Side-chain preferences of a minibinder against an N-acetyltransferase domain

The target is an N-acetyltransferase domain-containing protein from Alphaproteobacteria, possibly one domain of a longer chain.

Target sequence: MYRIREVDGHDDEIADTLTDLHRLTFFDGASIPEFDWGHWWLAFQETIPVAFAGVVPSKRAFNAGYFCRVGVLKKHCGNALQLRLMRALETRARDNGWTCIISDTTDNLASANNFIRAGYRLYRPQYPWAWPNTLYWRKSIRRKRIK

The binder is an 84-residue minibinder with this starting sequence: SISVYDALNDLLDRASPEMRRKILALLSKFSEIPDPEEARRLEAEAEKYPQPERTPEQQAAVDALEANGFHVFVAVEGFIVVYR

Modelled complex:
Amino acid sequence: MYRIREVDGHDDEIADTLTDLHRLTFFDGASIPEFDWGHWWLAFQETIPVAFAGVVPSKRAFNAGYFCRVGVLKKHCGNALQLRLMRALETRARDNGWTCIISDTTDNLASANNFIRAGYRLYRPQYPWAWPNTLYWRKSIRRKRIK
Amino acid sequence: SISVYDALNDLLDRASPEMRRKILALLSKFSEIPDPEEARRLEAEAEKYPQPERTPEQQAAVDALEANGFHVFVAVEGFIVVYR
Repeated sequence: MYRIREVDGHDDEIADTLTDLHRLTFFDGASIPEFDWGHWWLAFQETIPVAFAGVVPSKRAFNAGYFCRVGVLKKHCGNALQLRLMRALETRARDNGWTCIISDTTDNLASANNFIRAGYRLYRPQYPWAWPNTLYWRKSIRRKRIK
Repeated sequence: SISVYDALNDLLDRASPEMRRKILALLSKFSEIPDPEEARRLEAEAEKYPQPERTPEQQAAVDALEANGFHVFVAVEGFIVVYR
């Protein structure tokens, strides 16, 4: 029923769609990202975009992705869309040759639970960058075995 | 030795979904997980003053953390400290 696609954030229509979903799912003052950097996904029910996610190259960890956004419209929650988007994002991180994905949650219990379900681990970055009540998440990206 | 984050992740992996939620709720509010030496210094200072009351959910999370070898207190500055 749902279809997930990596999308091109340079396309104005795609960027508008991502902006609309961001505004419908983020109410904490998070800024609208530049969608022409990194990798972005949309989830569709038929032709209707209902969820999105994004990862950008990290400025804070060597050879890593920064999982910067995920949003699912309320009426489409409970359909494992966030976990599916996170899996697609992980596949891209591996294809990019990144060794890990990092992220953070600030006073957001639901998101923290989703990170644990997706196999992320709590850690403390050397130079924490967010508010004091922020949890930092890391998932190691395993290389394919040589043999 | 096992870092506080390794021990915390292990506890979160083993916890029931309900207890995991309570622990994450505690950690998501003004919390710090400092090095044990800094944590002990903060604790010594905090012992000079009464600790704030906890809600029942907070107390359940603290009980689970303490049963698993963690120490939990509120620093004089007002943030929650968790250390091992």

The site spans a helix, a strand and nearby loops of the target, with nonpolar L109, A112, I116, L122 and L135 lying among polar and charged residues. Binder helix 1 runs mainly along the target loop from R121 to R124, while helix 2 covers the target helix and reaches L135. All structures and outcomes here come from computation, and none is measured. Each candidate is made from, and compared with, the best design so far, called the incumbent.

1. With N9E and L24Y together, predicted binding deteriorates sharply. In the incumbent, binder N9 rests against target R121 and L122 and hydrogen-bonds to the L122 backbone, while binder L24 nestles among target L109, A112, N113 and I116. The candidate cannot be placed reliably on the target. Glutamate lacks asparagine's hydrogen-bond donor and tyrosine may be too bulky, but their effects cannot be separated.

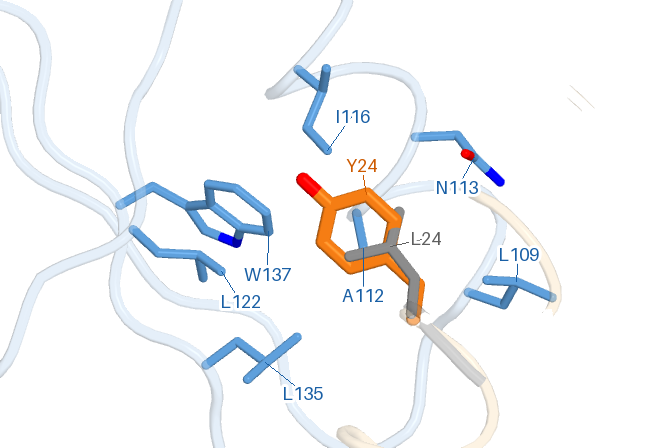
L24Y is overlaid on the earlier design's pose, with the old side chain gray, the new one orange and target residues, including L109, A112, N113 and I116, blue. Each close-up shows one of several predicted models, with close polar atoms joined by dashes; the description keeps to bonds found in a majority of the models.

2. Swap in N9R alone and the design ends up a much weaker binder in the model, again without a dependable pose. Arginine can donate hydrogen bonds, but it is long and brings positive charge toward target R121. This helix 1 position probably suits a short, neutral group that meets the target backbone at L122.

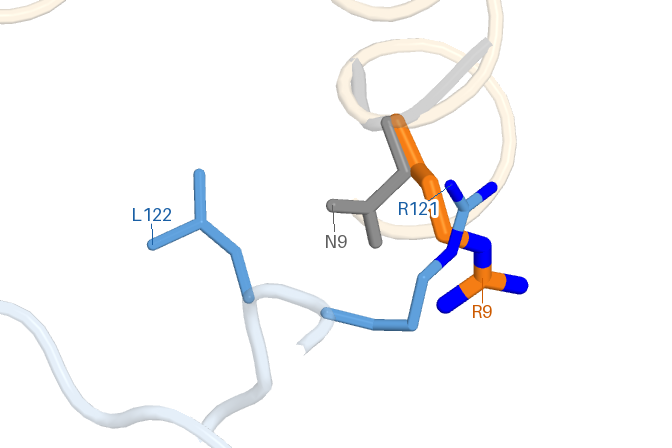
N9R is overlaid on the earlier design's pose beside target R121 and L122.

3. In silico, the Y5G candidate's affinity declines steeply. Binder Y5, in helix 1, lies across target L122, Y123 and R124; with glycine, no trustworthy complex emerges. Glycine removes the whole side chain and also tends to destabilize helices, so either effect could be responsible.

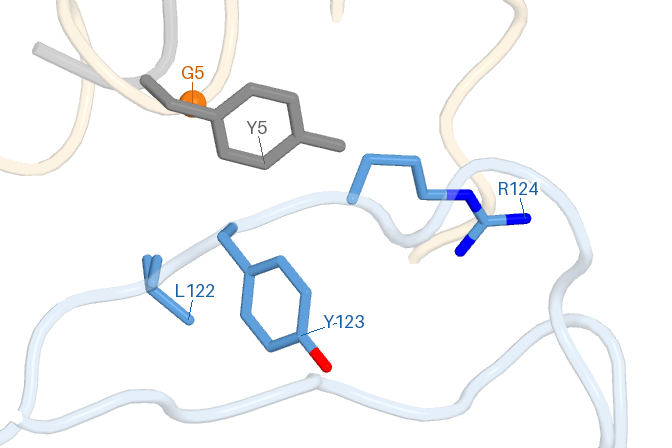
Y5G is shown with target L122, Y123 and R124.

4. The candidate carrying S28L and F30S is predicted to bind far better, and it becomes the incumbent. Binder S28, in helix 2, only grazes the target, whereas leucine settles against target L109 and L135, plausibly filling a nonpolar gap. In the following loop, S30 replaces phenylalanine's packing against target N133 with side-chain and backbone hydrogen bonds to it. Binder K29 loses its packing and salt bridge with target D107. This comparison alone cannot divide the credit between the substitutions.

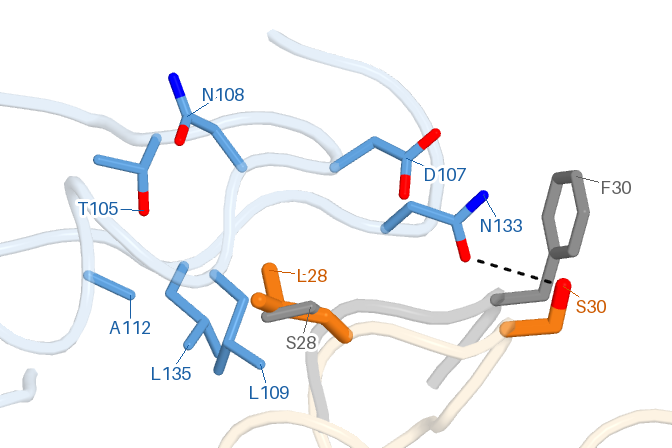
S28L and F30S are shown with target residues including D107, L109, N133 and L135.

5. After L27F, modelled binding deteriorates greatly. Binder L27, in helix 2, sits against target L135, but phenylalanine hardly meets that residue. A larger hydrophobic side chain need not make more contact: the flat, rigid ring probably cannot take up the position that the branched leucine does.

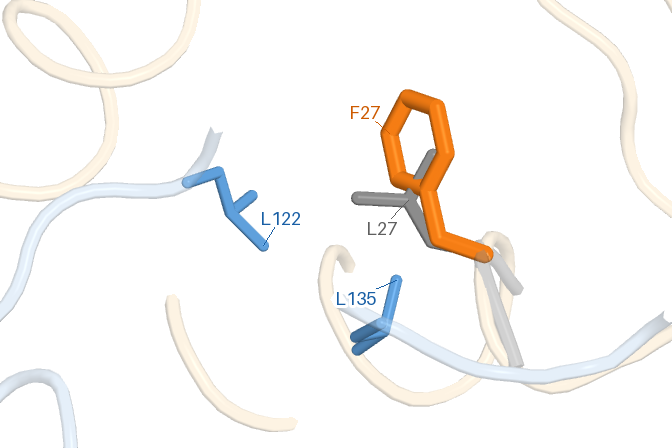
L27F is shown with target L122 and L135.

6. Swap in R20D and L24Y and the expected result is a far weaker binder. In the incumbent's helix 2, R20 hydrogen-bonds to target N113 and leans on I116, and L24 contacts target L109, A112 and N113. The candidate has no reliable pose. Both candidates containing L24Y fare badly, which casts suspicion on tyrosine, but neither tests it alone.

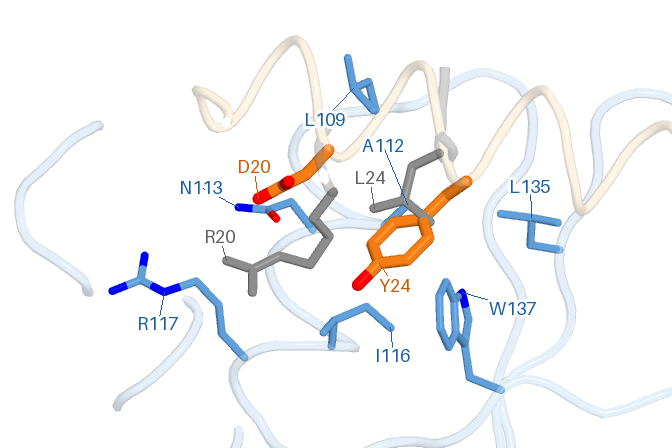
R20D and L24Y are overlaid on the earlier design's pose near target L109, A112, N113, I116 and R117.

7. In silico, the F79Q candidate's affinity improves over the incumbent's, and the substitution is carried forward. Position 79 lies in the binder's second strand, and neither phenylalanine nor glutamine keeps up any contact with the target. The contacts do not explain this gain.

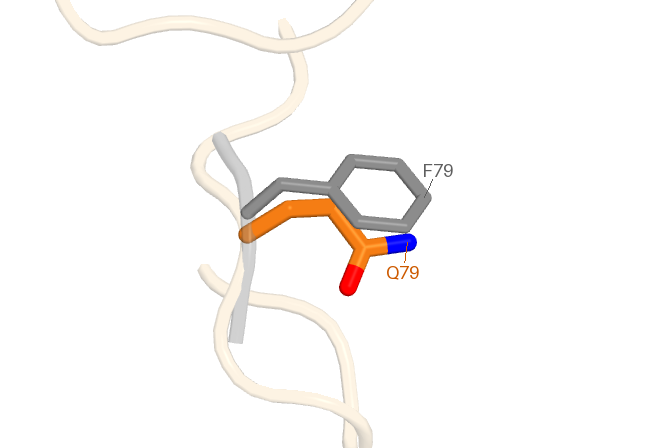
F79Q is shown with no target residue close enough to draw.

8. The E77F candidate is predicted to bind about as well as the incumbent, and it is not kept. This binder loop position makes no lasting contact with the target before or after, which may be why trading a charge for an aromatic ring matters so little.

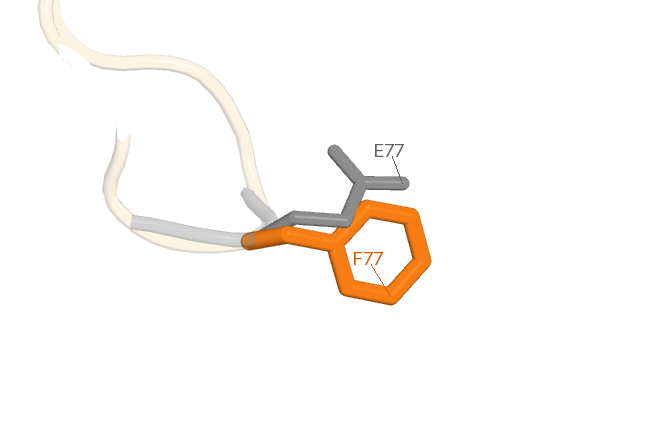
E77F is shown with no target residue within drawing range.

9. With E32N, computed binding remains comparable, and the incumbent stays. Binder E32, in the loop after helix 2, lies against target R124 and forms a salt bridge with it. Asparagine keeps the packing and supplies a hydrogen bond instead, suggesting that a neutral polar partner serves about as well as a charged one.

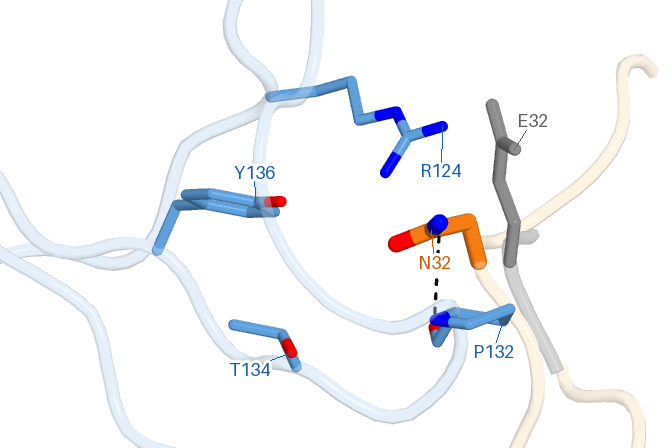
E32N is shown with target R124, P132, T134 and Y136.

10. Swap in R21L and the design becomes a stronger predicted binder and the new incumbent. Arginine at this helix 2 position merely brushes target L109 and N113, while leucine packs against both, probably extending the nonpolar face that covers the target helix. Farther away, binder E32 gains a backbone-to-backbone hydrogen bond with target P132, which may also contribute.

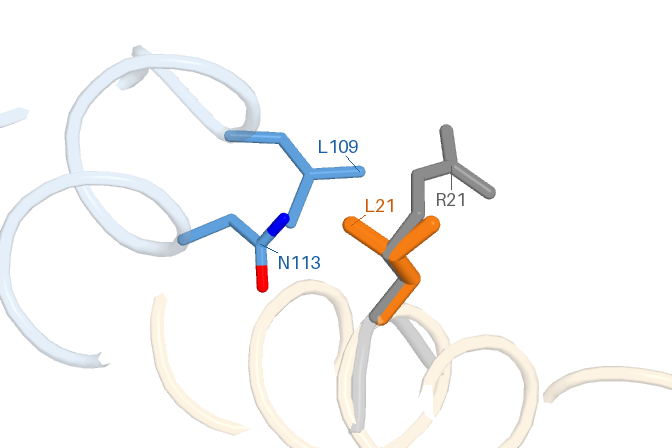
R21L is shown with target L109 and N113.

11. In silico, the L28R candidate's affinity falls far below the incumbent's. Arginine still meets target L135, and it adds a salt bridge to D107 and a hydrogen bond to the T106 backbone, but it gives up leucine's contact with L109. Other contacts shift too: binder L8 leaves target L122, and the hydrogen bond to target N113 passes from binder R20 to the backbone of P17. The new polar bonds apparently cannot repay the loss of a good nonpolar fit.

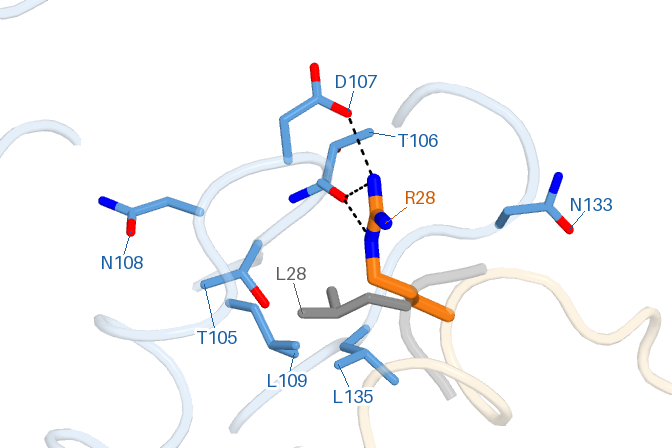
L28R is shown with target residues including T106, D107, L109 and L135.

12. The Y5E candidate is expected to bind the target less well. Glutamate retains contact with target L122 and Y123 and exchanges tyrosine's packing against R124 for a salt bridge. The backbone bond between binder E32 and target P132 disappears. A complementary charge seems to be worth less here than the broad surface of a ring.

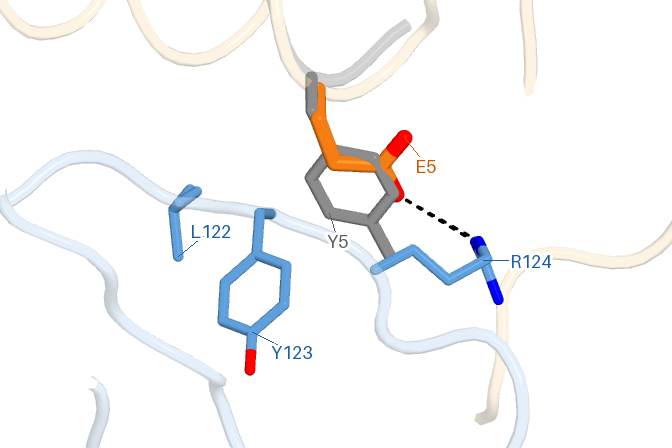
Y5E is shown with target L122, Y123 and R124.

13. After L28S, which restores the starting residue, predicted binding deteriorates severely. Serine touches target L135 but no longer holds L109. Binder L27 also loses its contact with target L135, and binder E32 its bond to target P132. Because S30 stays in place, this candidate isolates position 28 and shows that leucine matters in its own right. The separate effect of F30S remains unknown.

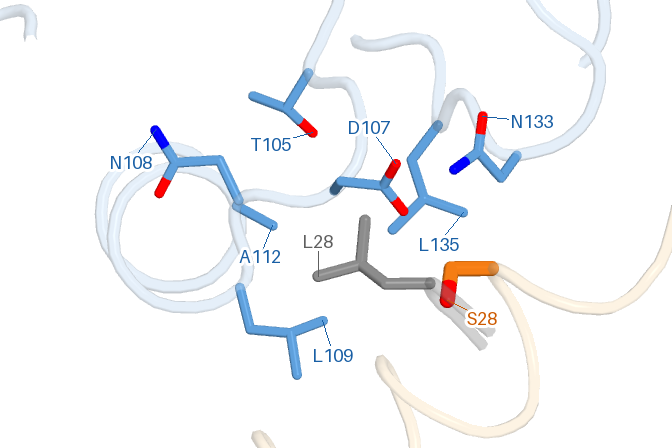
L28S is shown with target residues including L109, A112, N133 and L135.

14. Swap in L21A and the model gives a weaker binder. Where leucine covers target L109 and N113, alanine only skims L109. The hydrogen bonds from binder R20 to target N113 and from binder E32 to target P132 are also lost. Since leucine outperforms both arginine and alanine, the position appears to reward nonpolar character combined with enough reach.

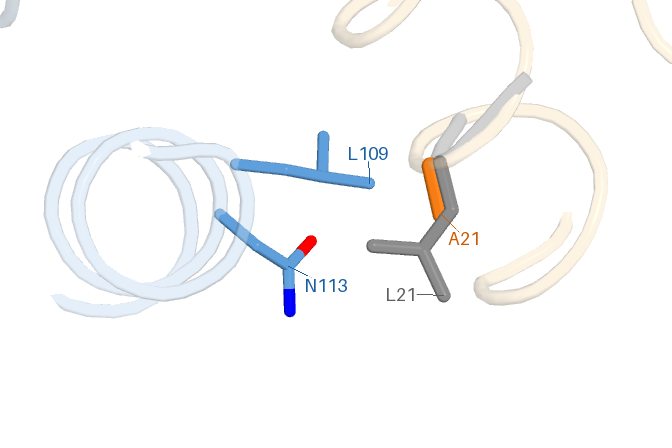
L21A is shown with target L109 and N113.

15. In silico, the Y5I candidate's affinity declines relative to the incumbent's. Isoleucine meets the same target residues as tyrosine, L122, Y123 and R124, but binder E32 loses its packing against target R124 and its bond to P132. A new salt bridge from binder D10 to target R121 and contact between binder L12 and target L122 do not compensate. Taken with glycine and glutamate, this suggests that tyrosine's size and shape matter.

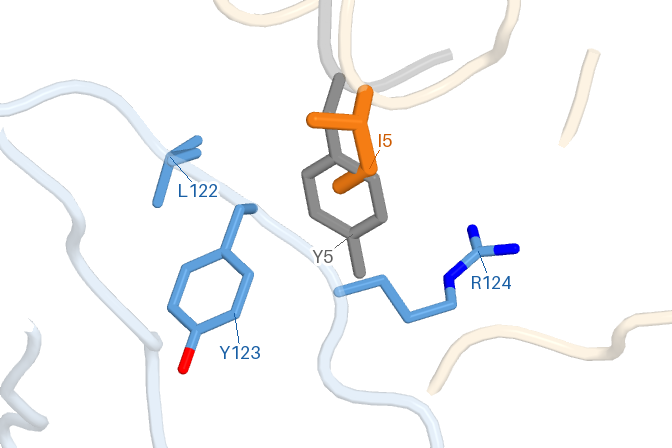
Y5I is shown with target L122, Y123 and R124.

16. The D13W candidate is predicted to bind far worse. Binder D13, in helix 1, forms a salt bridge with target R121, whereas tryptophan makes only glancing contact with target I116. Binder D6 pairs with R121 instead, and binder E32 loses its bond to target P132. Either the missing charge or the added bulk could account for the decline.

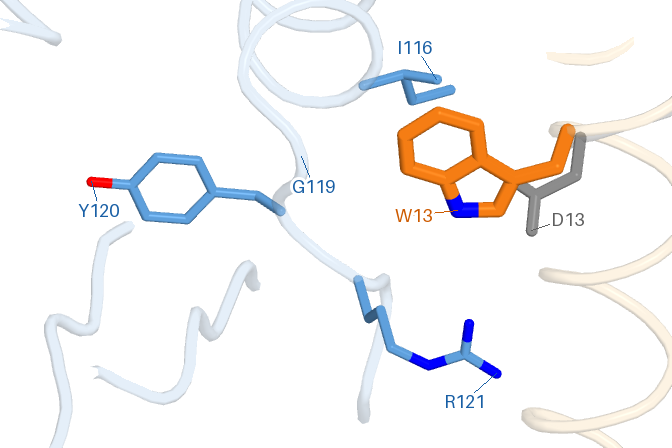
D13W is shown with target I116, G119, Y120 and R121.

17. With D13S, modelled binding remains comparable, and the incumbent is retained. Serine has no persistent target contact, so the salt bridge to target R121 is gone, as is the bond from binder E32 to target P132. Both therefore look dispensable, and tryptophan's large penalty more likely reflects poorly accommodated bulk.

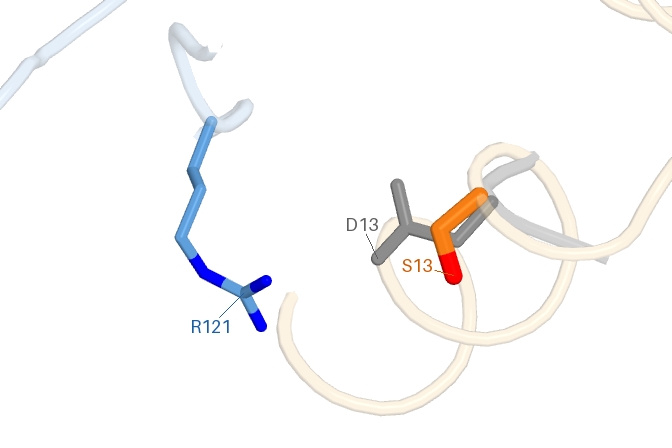
D13S is shown with target R121.

The best design overall is candidate 10, which carries R21L, S28L, F30S and F79Q. It is predicted to bind far better than the starting design, and its interface is modelled with confidence.

Final sequence: SISVYDALNDLLDRASPEMRLKILALLLKSSEIPDPEEARRLEAEAEKYPQPERTPEQQAAVDALEANGFHVFVAVEGQIVVYR

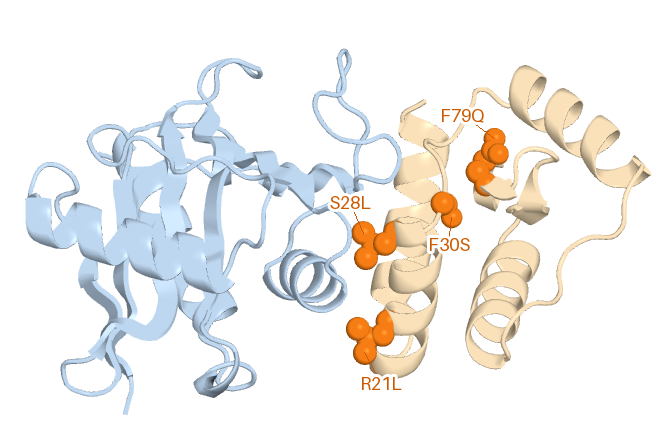
The whole final complex is shown with the target pale blue, the binder pale orange and the side chains that differ from the start as orange spheres.

Against this target, the predictions favor a leucine-rich face on binder helix 2. L28 spans target L109 and L135, L21 covers target L109 and N113, and L27 meets target L135. Small or charged replacements at 21 and 28, and phenylalanine at 27, are best avoided. Binder L24 sits against target A112, N113 and I116, although the case against tyrosine there rests only on paired substitutions.

On helix 1, the predictions favor the aromatic Y5 across target L122 to R124, and the short amide of N9 at the target's L122 backbone. Binder position 13 accepts a small polar residue, charged or neutral, but disfavors tryptophan. In the binder's loop, either glutamate or asparagine at 32 can partner target R124. Glutamine is preferred to phenylalanine at binder position 79 for reasons the contacts leave open. Overall, the predictions reward well-fitted packing, and they penalize trading it for a salt bridge at binder position 5 or 28.